The binder covers a stretch of β-sheet on holo-[acyl-carrier-protein] synthase from Nitrosomonas eutropha, where exposed hydrophobic side chains lie among small polar ones, next to an acidic loop. The binder itself is a 66-residue, three-helix minibinder. All structures here are computed, as are the outcomes judged from their interfaces; none is measured.

Target sequence: MIYGIGTDLVDPARIAGSLERYGERFARRVLADSEWSEYVRQTRPEVFLAKRFAAKEAFSKAVGTGLRTPVMFGNIAVQHDTQGKPYFEFHQELIDWIGQRGIVSHHLSISDELTLASAFVVLEK

Starting binder sequence: SDLALLMELADIYLESVKNPALGPEERKRLVKAAFDAIIAAMDRMIENGEMTEEWRDEVIRFLNEQ

On the binder's first helix, Leu3, Met7 and Ala10 lie across target Ile2, His107, Phe120 and Val122. On its third, Trp55, Val59 and Phe62 follow the target strand from Ile2 to Leu9. Each mutant is made from, and compared with, the working design: the best so far, initially the starting binder.

## Mutant 1

Problem. What does Met7His+Glu65Gln do?

Solution. It is predicted to weaken binding greatly. Binder Met7 rests against target His107 and Val122, and binder Glu65 against target Leu9. The mutant cannot be placed reliably, but polar histidine may be a poor substitute for flexible, greasy methionine.

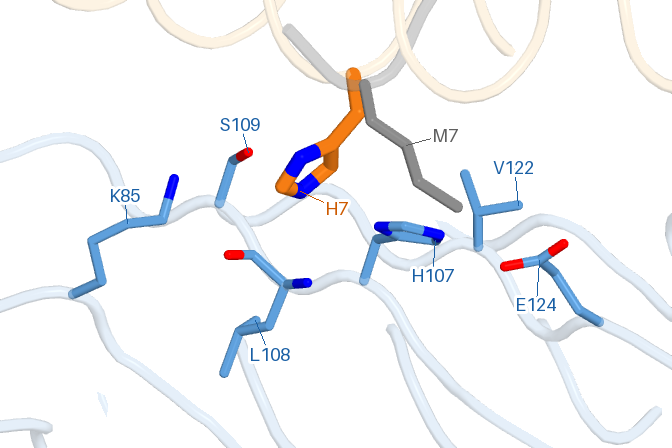
Met7His, with the old side chain gray, the new one orange, and target residues including His107 and Val122 blue. These views use one predicted model apiece and draw its polar contacts as dashes; only those that persist from model to model count as bonds in the text.

## Mutant 2

Problem. How does Leu3Arg+Lys18Arg fare?

Solution. It ranks far lower, with no dependable pose. Binder Leu3 contacts target Ile2, Val122 and Glu124, while binder Lys18 forms a salt bridge with target Asp112. Burying a charge at position 3 is a plausible cost, though neither change is isolated.

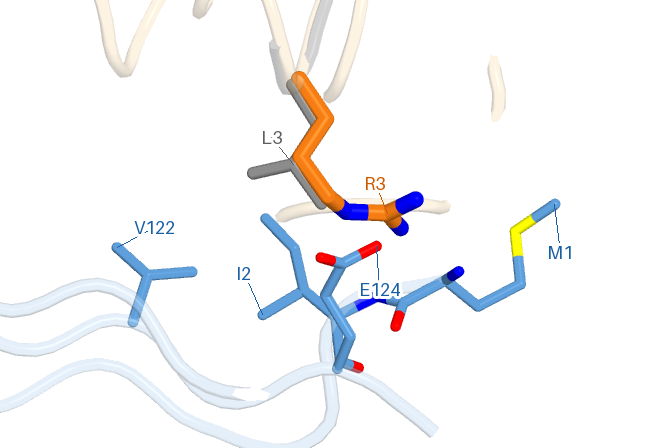
Leu3Arg, overlaid on the working design's pose, near target Ile2, Val122 and Glu124.

## Mutant 3

Problem. What follows from Glu50Leu+Met51Ile+Glu58Leu?

Solution. The modelled interface deteriorates sharply, leaving the binder's position uncertain. Binder Glu50 and Met51 only graze the target, whereas binder Glu58 hydrogen-bonds to target Thr7. Leucine cannot make that bond, but any of the three changes could be responsible.

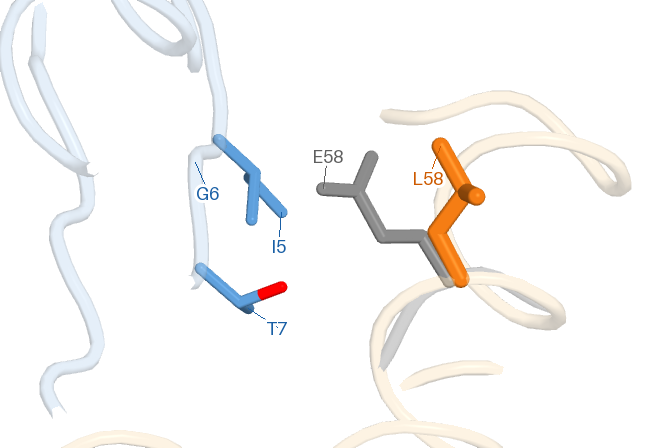
Glu58Leu, overlaid on the working design's pose, near target Ile5 and Thr7.

## Mutant 4

Problem. Where does Met7Leu+Phe62Lys rank?

Solution. It ranks lower, and its contacts are unresolved. Binder Phe62 spreads over target Thr7, Leu9, Ser118, Ala119 and Phe120, a patch that a slim, charged lysine probably covers poorly. The branched leucine at binder position 7 may also contribute.

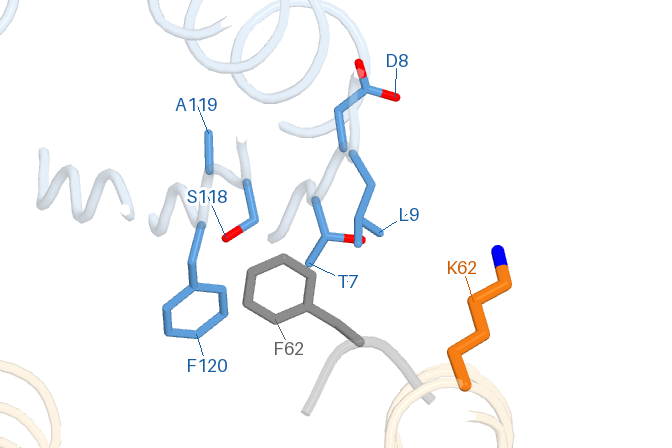
Phe62Lys, overlaid on the working design's pose, near target Thr7, Leu9 and Phe120.

## Mutant 5

Problem. What is the effect of Lys18Ile+Glu65Lys?

Solution. It is predicted to be strongly deleterious. Isoleucine cannot keep the salt bridge to target Asp112, and the second change reverses a charge beside target Leu9. No trustworthy pose emerges to suggest which matters more.

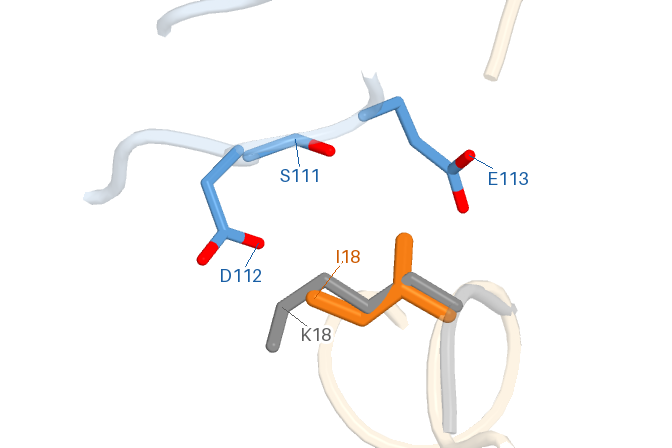
Lys18Ile, overlaid on the working design's pose, near target Asp112 and Glu113.

## Mutant 6

Problem. How does Met7His+Met45Phe compare?

Solution. It is expected to be a much weaker binder, and has no settled placement. Histidine again replaces the methionine facing target His107 and Val122, while a rigid ring replaces binder Met45 against target Ile2. Both sites may prefer a pliable side chain.

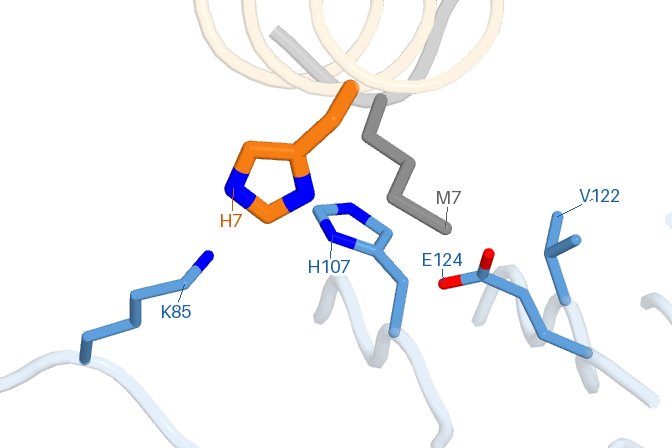
Met7His, overlaid on the working design's pose, near target His107 and Val122.

## Mutant 7

Problem. What happens with Leu3Tyr+Trp55Asn?

Solution. The pair is predicted to weaken binding. Binder Trp55 lies along target Ile2, Tyr3, Gly4 and Ile5. Asparagine offers much less surface, and tyrosine may crowd the site by target Val122, but the model is too uncertain to confirm either idea.

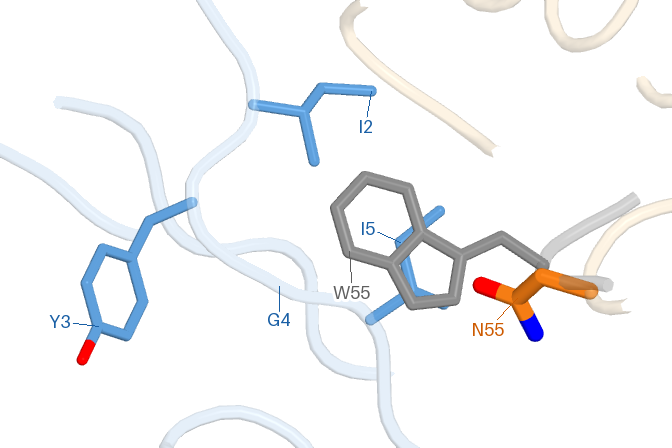
Trp55Asn, overlaid on the working design's pose, along target Ile2 to Ile5.

## Mutant 8

Problem. Is Met7Leu+Trp55Glu better or worse?

Solution. It ranks far lower, without a reliable pose. It puts a branched side chain by target His107 and Val122, and an acid in place of the ring along target Ile2 to Ile5. Their effects cannot be separated here.

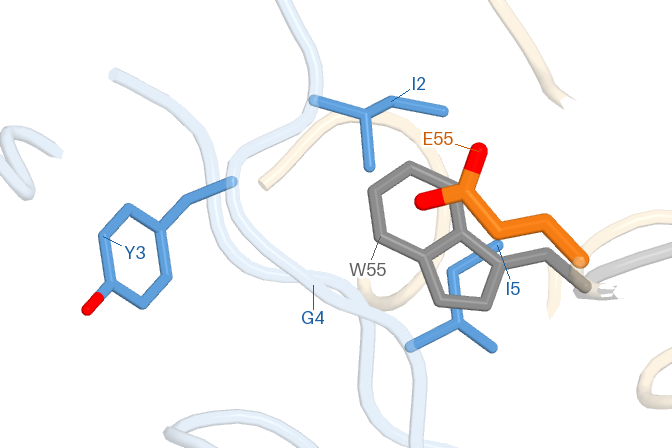
Trp55Glu, overlaid on the working design's pose, along target Ile2 to Ile5.

## Mutant 9

Problem. What do the two tyrosines of Leu3Tyr+Glu50Tyr do?

Solution. They are predicted to weaken binding greatly, and the new contacts are unclear. Binder Glu50 merely brushes target Ile2, while binder Leu3 sits against it, so excess bulk at position 3 is a reasonable suspect.

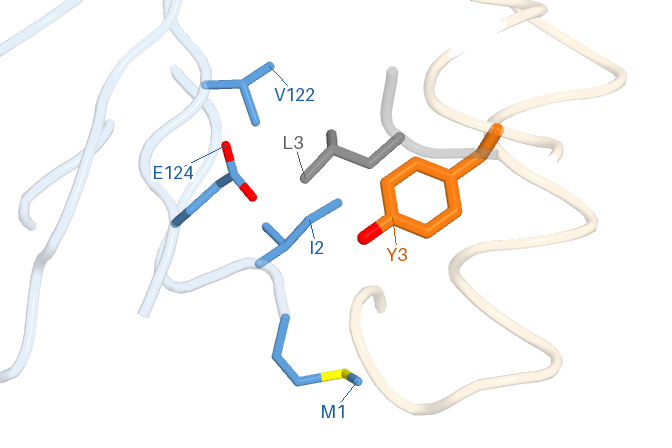
Leu3Tyr, overlaid on the working design's pose, near target Ile2, Val122 and Glu124.

## Mutant 10

Problem. How does the interface respond to Leu14Thr+Gln66His?

Solution. The modelled interface deteriorates badly, with no firm placement. Binder Leu14 lightly touches target Ser109 and Ser118, and binder Gln66 hydrogen-bonds to the latter. Threonine may unsettle the helix, and histidine may miss that bond.

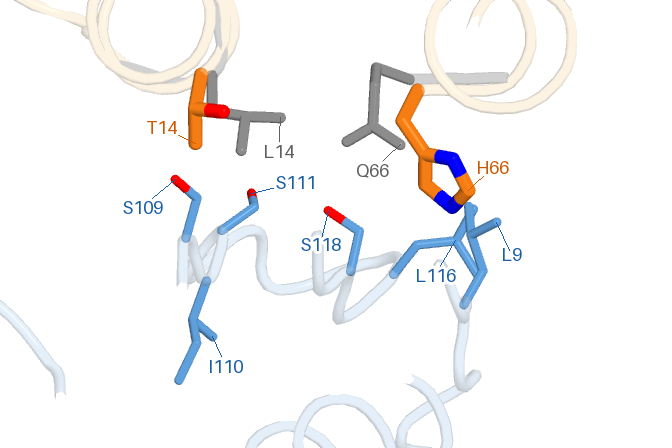
Leu14Thr+Gln66His, overlaid on the working design's pose, near target Ser109, Leu116 and Ser118.

## Mutant 11

Problem. How does Ala10Val+Lys18Arg fare?

Solution. It is predicted to strengthen binding and becomes the working design. Binder Val10 meets target Phe120, as alanine does, but offers more hydrophobic surface. Binder Arg18 keeps contact with target Glu113 while giving up the salt bridge to target Asp112. Fuller packing may explain the gain, though neither change can be credited alone.

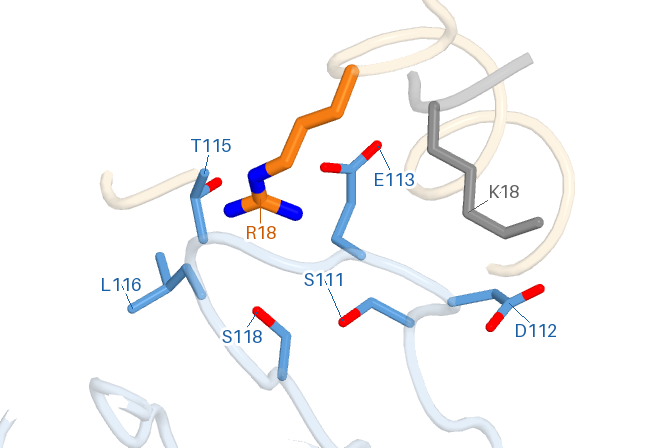
Lys18Arg beside target Asp112, Glu113, Thr115 and Leu116.

## Mutant 12

Problem. What does Leu3Phe do by itself?

Solution. It is predicted to be strongly deleterious. Binder Leu3 now nestles among target His107, Val122 and Glu124; with phenylalanine, no convincing pose remains. Since both are hydrophobic, size or shape probably matters, consistent with the arginine and tyrosine mutants.

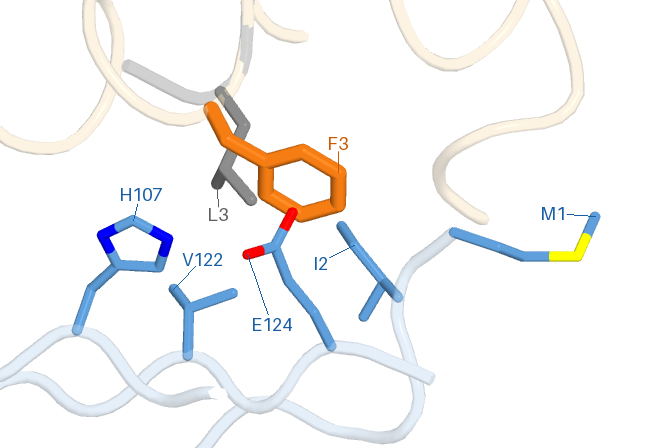
Leu3Phe near target His107, Val122 and Glu124.

## Mutant 13

Problem. What does Trp55Glu do by itself?

Solution. It is predicted to strengthen binding greatly and is carried forward. Binder Glu55 retains contact with target Ile2 and Ile5 but not Tyr3 and Gly4, and binder Met51 settles against target Ile2. These contacts do not readily explain so large a gain. The same change appears in mutant 8, so an accompanying change or a different background can evidently reverse the outcome.

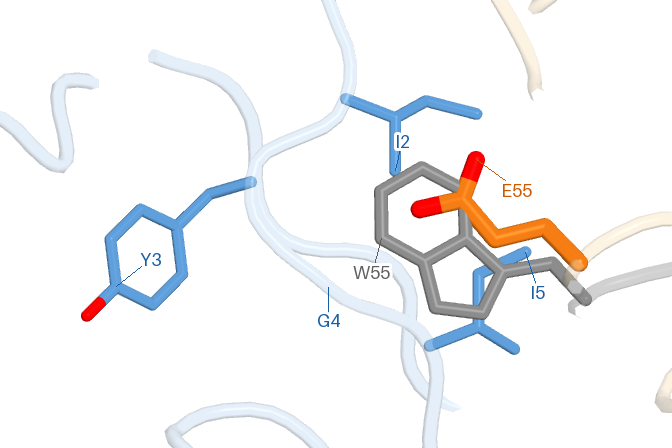
Trp55Glu along target Ile2 to Ile5.

## Mutant 14

Problem. Where does Leu9Gly+Ala37Thr+Glu55Trp rank?

Solution. It ranks higher and becomes the working design. Binder Trp55 again spans target Ile2 to Ile5. Binder positions 9 and 37 make no lasting target contact before or after, yet binder Leu14 now presses on target Ser109 and Ser118, and binder Arg18 hydrogen-bonds to the backbone of target Leu116. The helices may have shifted subtly; the returning tryptophan cannot be given the credit by itself.

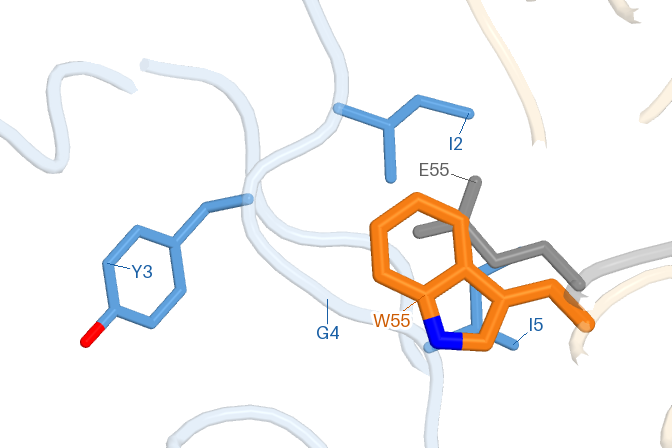
Glu55Trp along target Ile2 to Ile5.

## Mutant 15

Problem. What follows from Leu6Tyr+Trp55Met?

Solution. It is expected to be a much weaker binder. Binder Tyr6 adds target Val122 to leucine's contact with target Phe120, and binder Glu58 reaches target Ile5. However, binder Met55 misses target Tyr3 and Gly4, binder Leu3 loses target His107 and Val122, and binder Leu14 loses target Ser118. Glutamate at position 55 fares well with the same partners as methionine, so tyrosine displacing the first helix is a plausible, unproven cause.

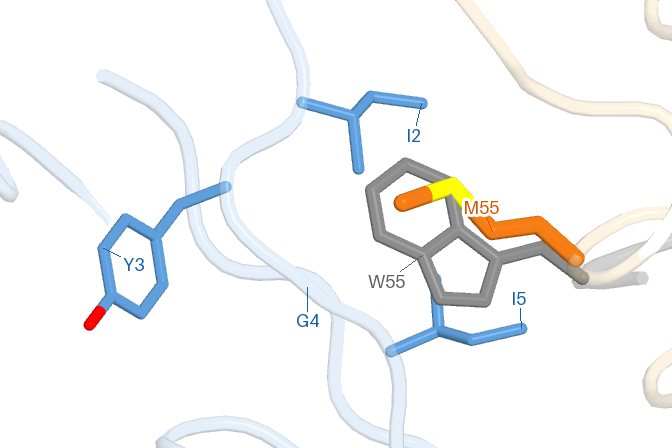
Trp55Met along target Ile2 to Ile5.

## Mutant 16

Problem. What is the effect of Glu58Ser?

Solution. It is predicted to be roughly neutral and is not kept. The short serine loses the hydrogen bond to target Thr7 and finds no steady replacement. That bond therefore seems dispensable here, making it a doubtful explanation for mutant 3.

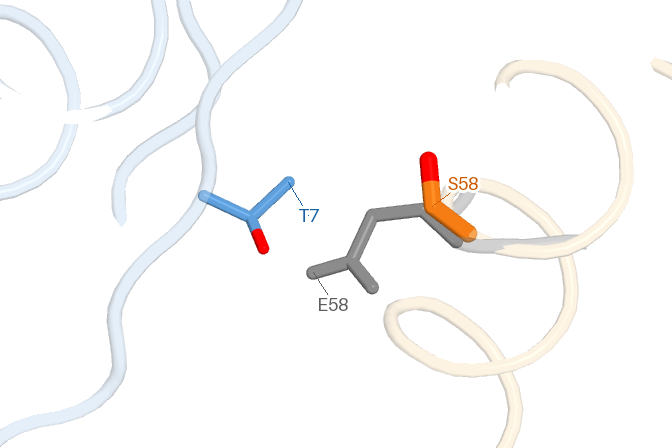
Glu58Ser near target Thr7.

## Mutant 17

Problem. How does Leu6Phe+Glu58Arg compare?

Solution. It ranks lower. Binder Phe6 stays on target Phe120, while binder Arg58 gives up the bond to target Thr7 and only skims target Ile5. Binder Leu3 and Leu14 lose the same contacts as in mutant 15, again suggesting that a ring at position 6 props the helix away.

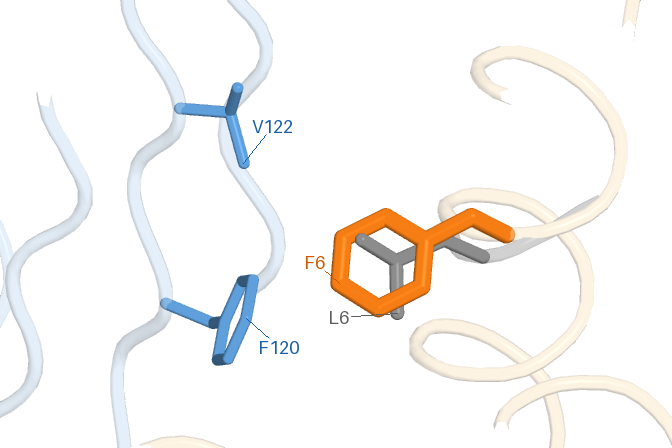
Leu6Phe near target Phe120 and Val122.

## Mutant 18

Problem. What happens with Gly49Glu?

Solution. The modelled interface deteriorates sharply. Either residue at this binder loop position scarcely reaches target Met1, so local contacts do not explain it. Elsewhere, binder Arg18 loses a hydrogen bond to target Thr115. Glycine may permit a turn that positions the helices.

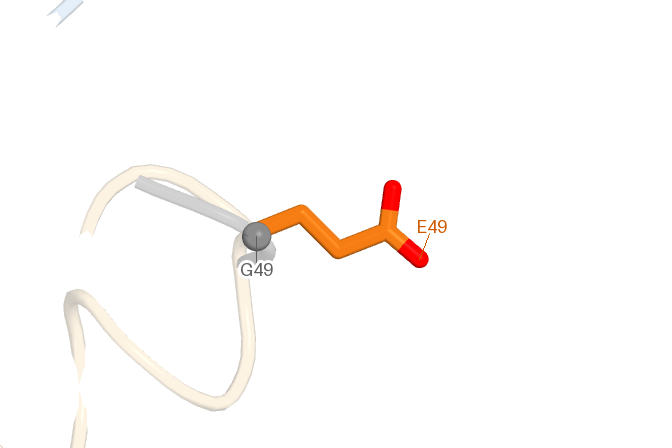
Gly49Glu, with no target residue close enough to be drawn.

## Mutant 19

Problem. What does Met7Gly do?

Solution. It is predicted to weaken binding greatly, and the binder can no longer be placed with confidence. In the working design, Met7 contacts target His107, Leu108, Phe120 and Val122. Glycine has no side chain to fill that space and may also loosen the helix.

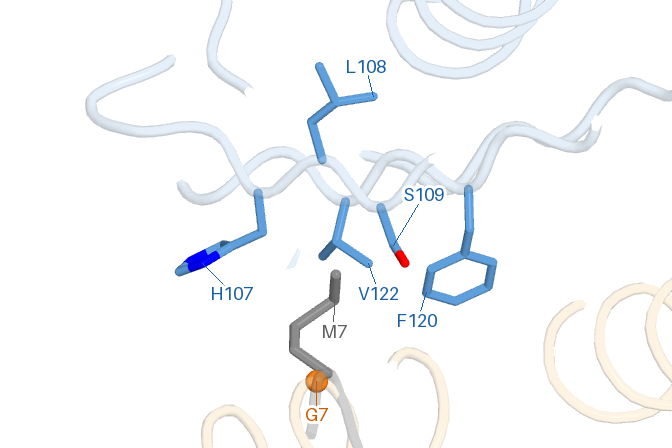
Met7Gly, overlaid on the working design's pose, near target His107, Leu108, Phe120 and Val122.

## The resulting design

The best design is mutant 14, which differs from the start by Leu9Gly+Ala10Val+Lys18Arg+Ala37Thr. It ranks far higher than the start, and its interface is predicted with confidence.

Final sequence: SDLALLMEGVDIYLESVRNPALGPEERKRLVKAAFDTIIAAMDRMIENGEMTEEWRDEVIRFLNEQ

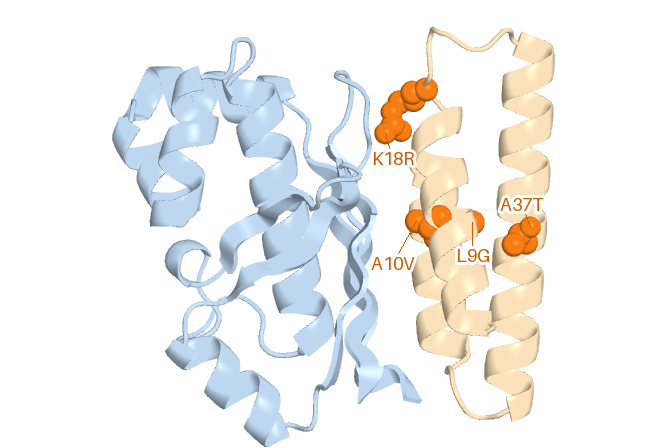
The final complex, with the target pale blue, the binder pale orange, and side chains that differ from the start as orange spheres.

The predictions favor hydrophobic, non-aromatic side chains where the first helix covers target His107, Phe120 and Val122: binder Leu3, Leu6, Met7 and Val10. Further along, binder Asp11 hydrogen-bonds to target Ser109, with binder Leu14 packed alongside. The long, basic binder Arg18 forms a salt bridge with target Glu113 and hydrogen bonds with target Thr115, Ser118 and the Leu116 backbone.

On the third helix, the favored design sets hydrophobic Val59 and aromatic Phe62 against target Phe120 and the neighboring strand. Binder Met45, Met51 and Trp55 gather around target Ile2, although glutamate can also serve at position 55, and position 58 tolerates serine.

The predictions disfavor phenylalanine at binder position 3, glycine at 7 and glutamate in place of Gly49. Less directly, since the evidence comes from combined changes, they also argue against arginine or tyrosine at 3, rings at 6, histidine or leucine at 7, and lysine at 62.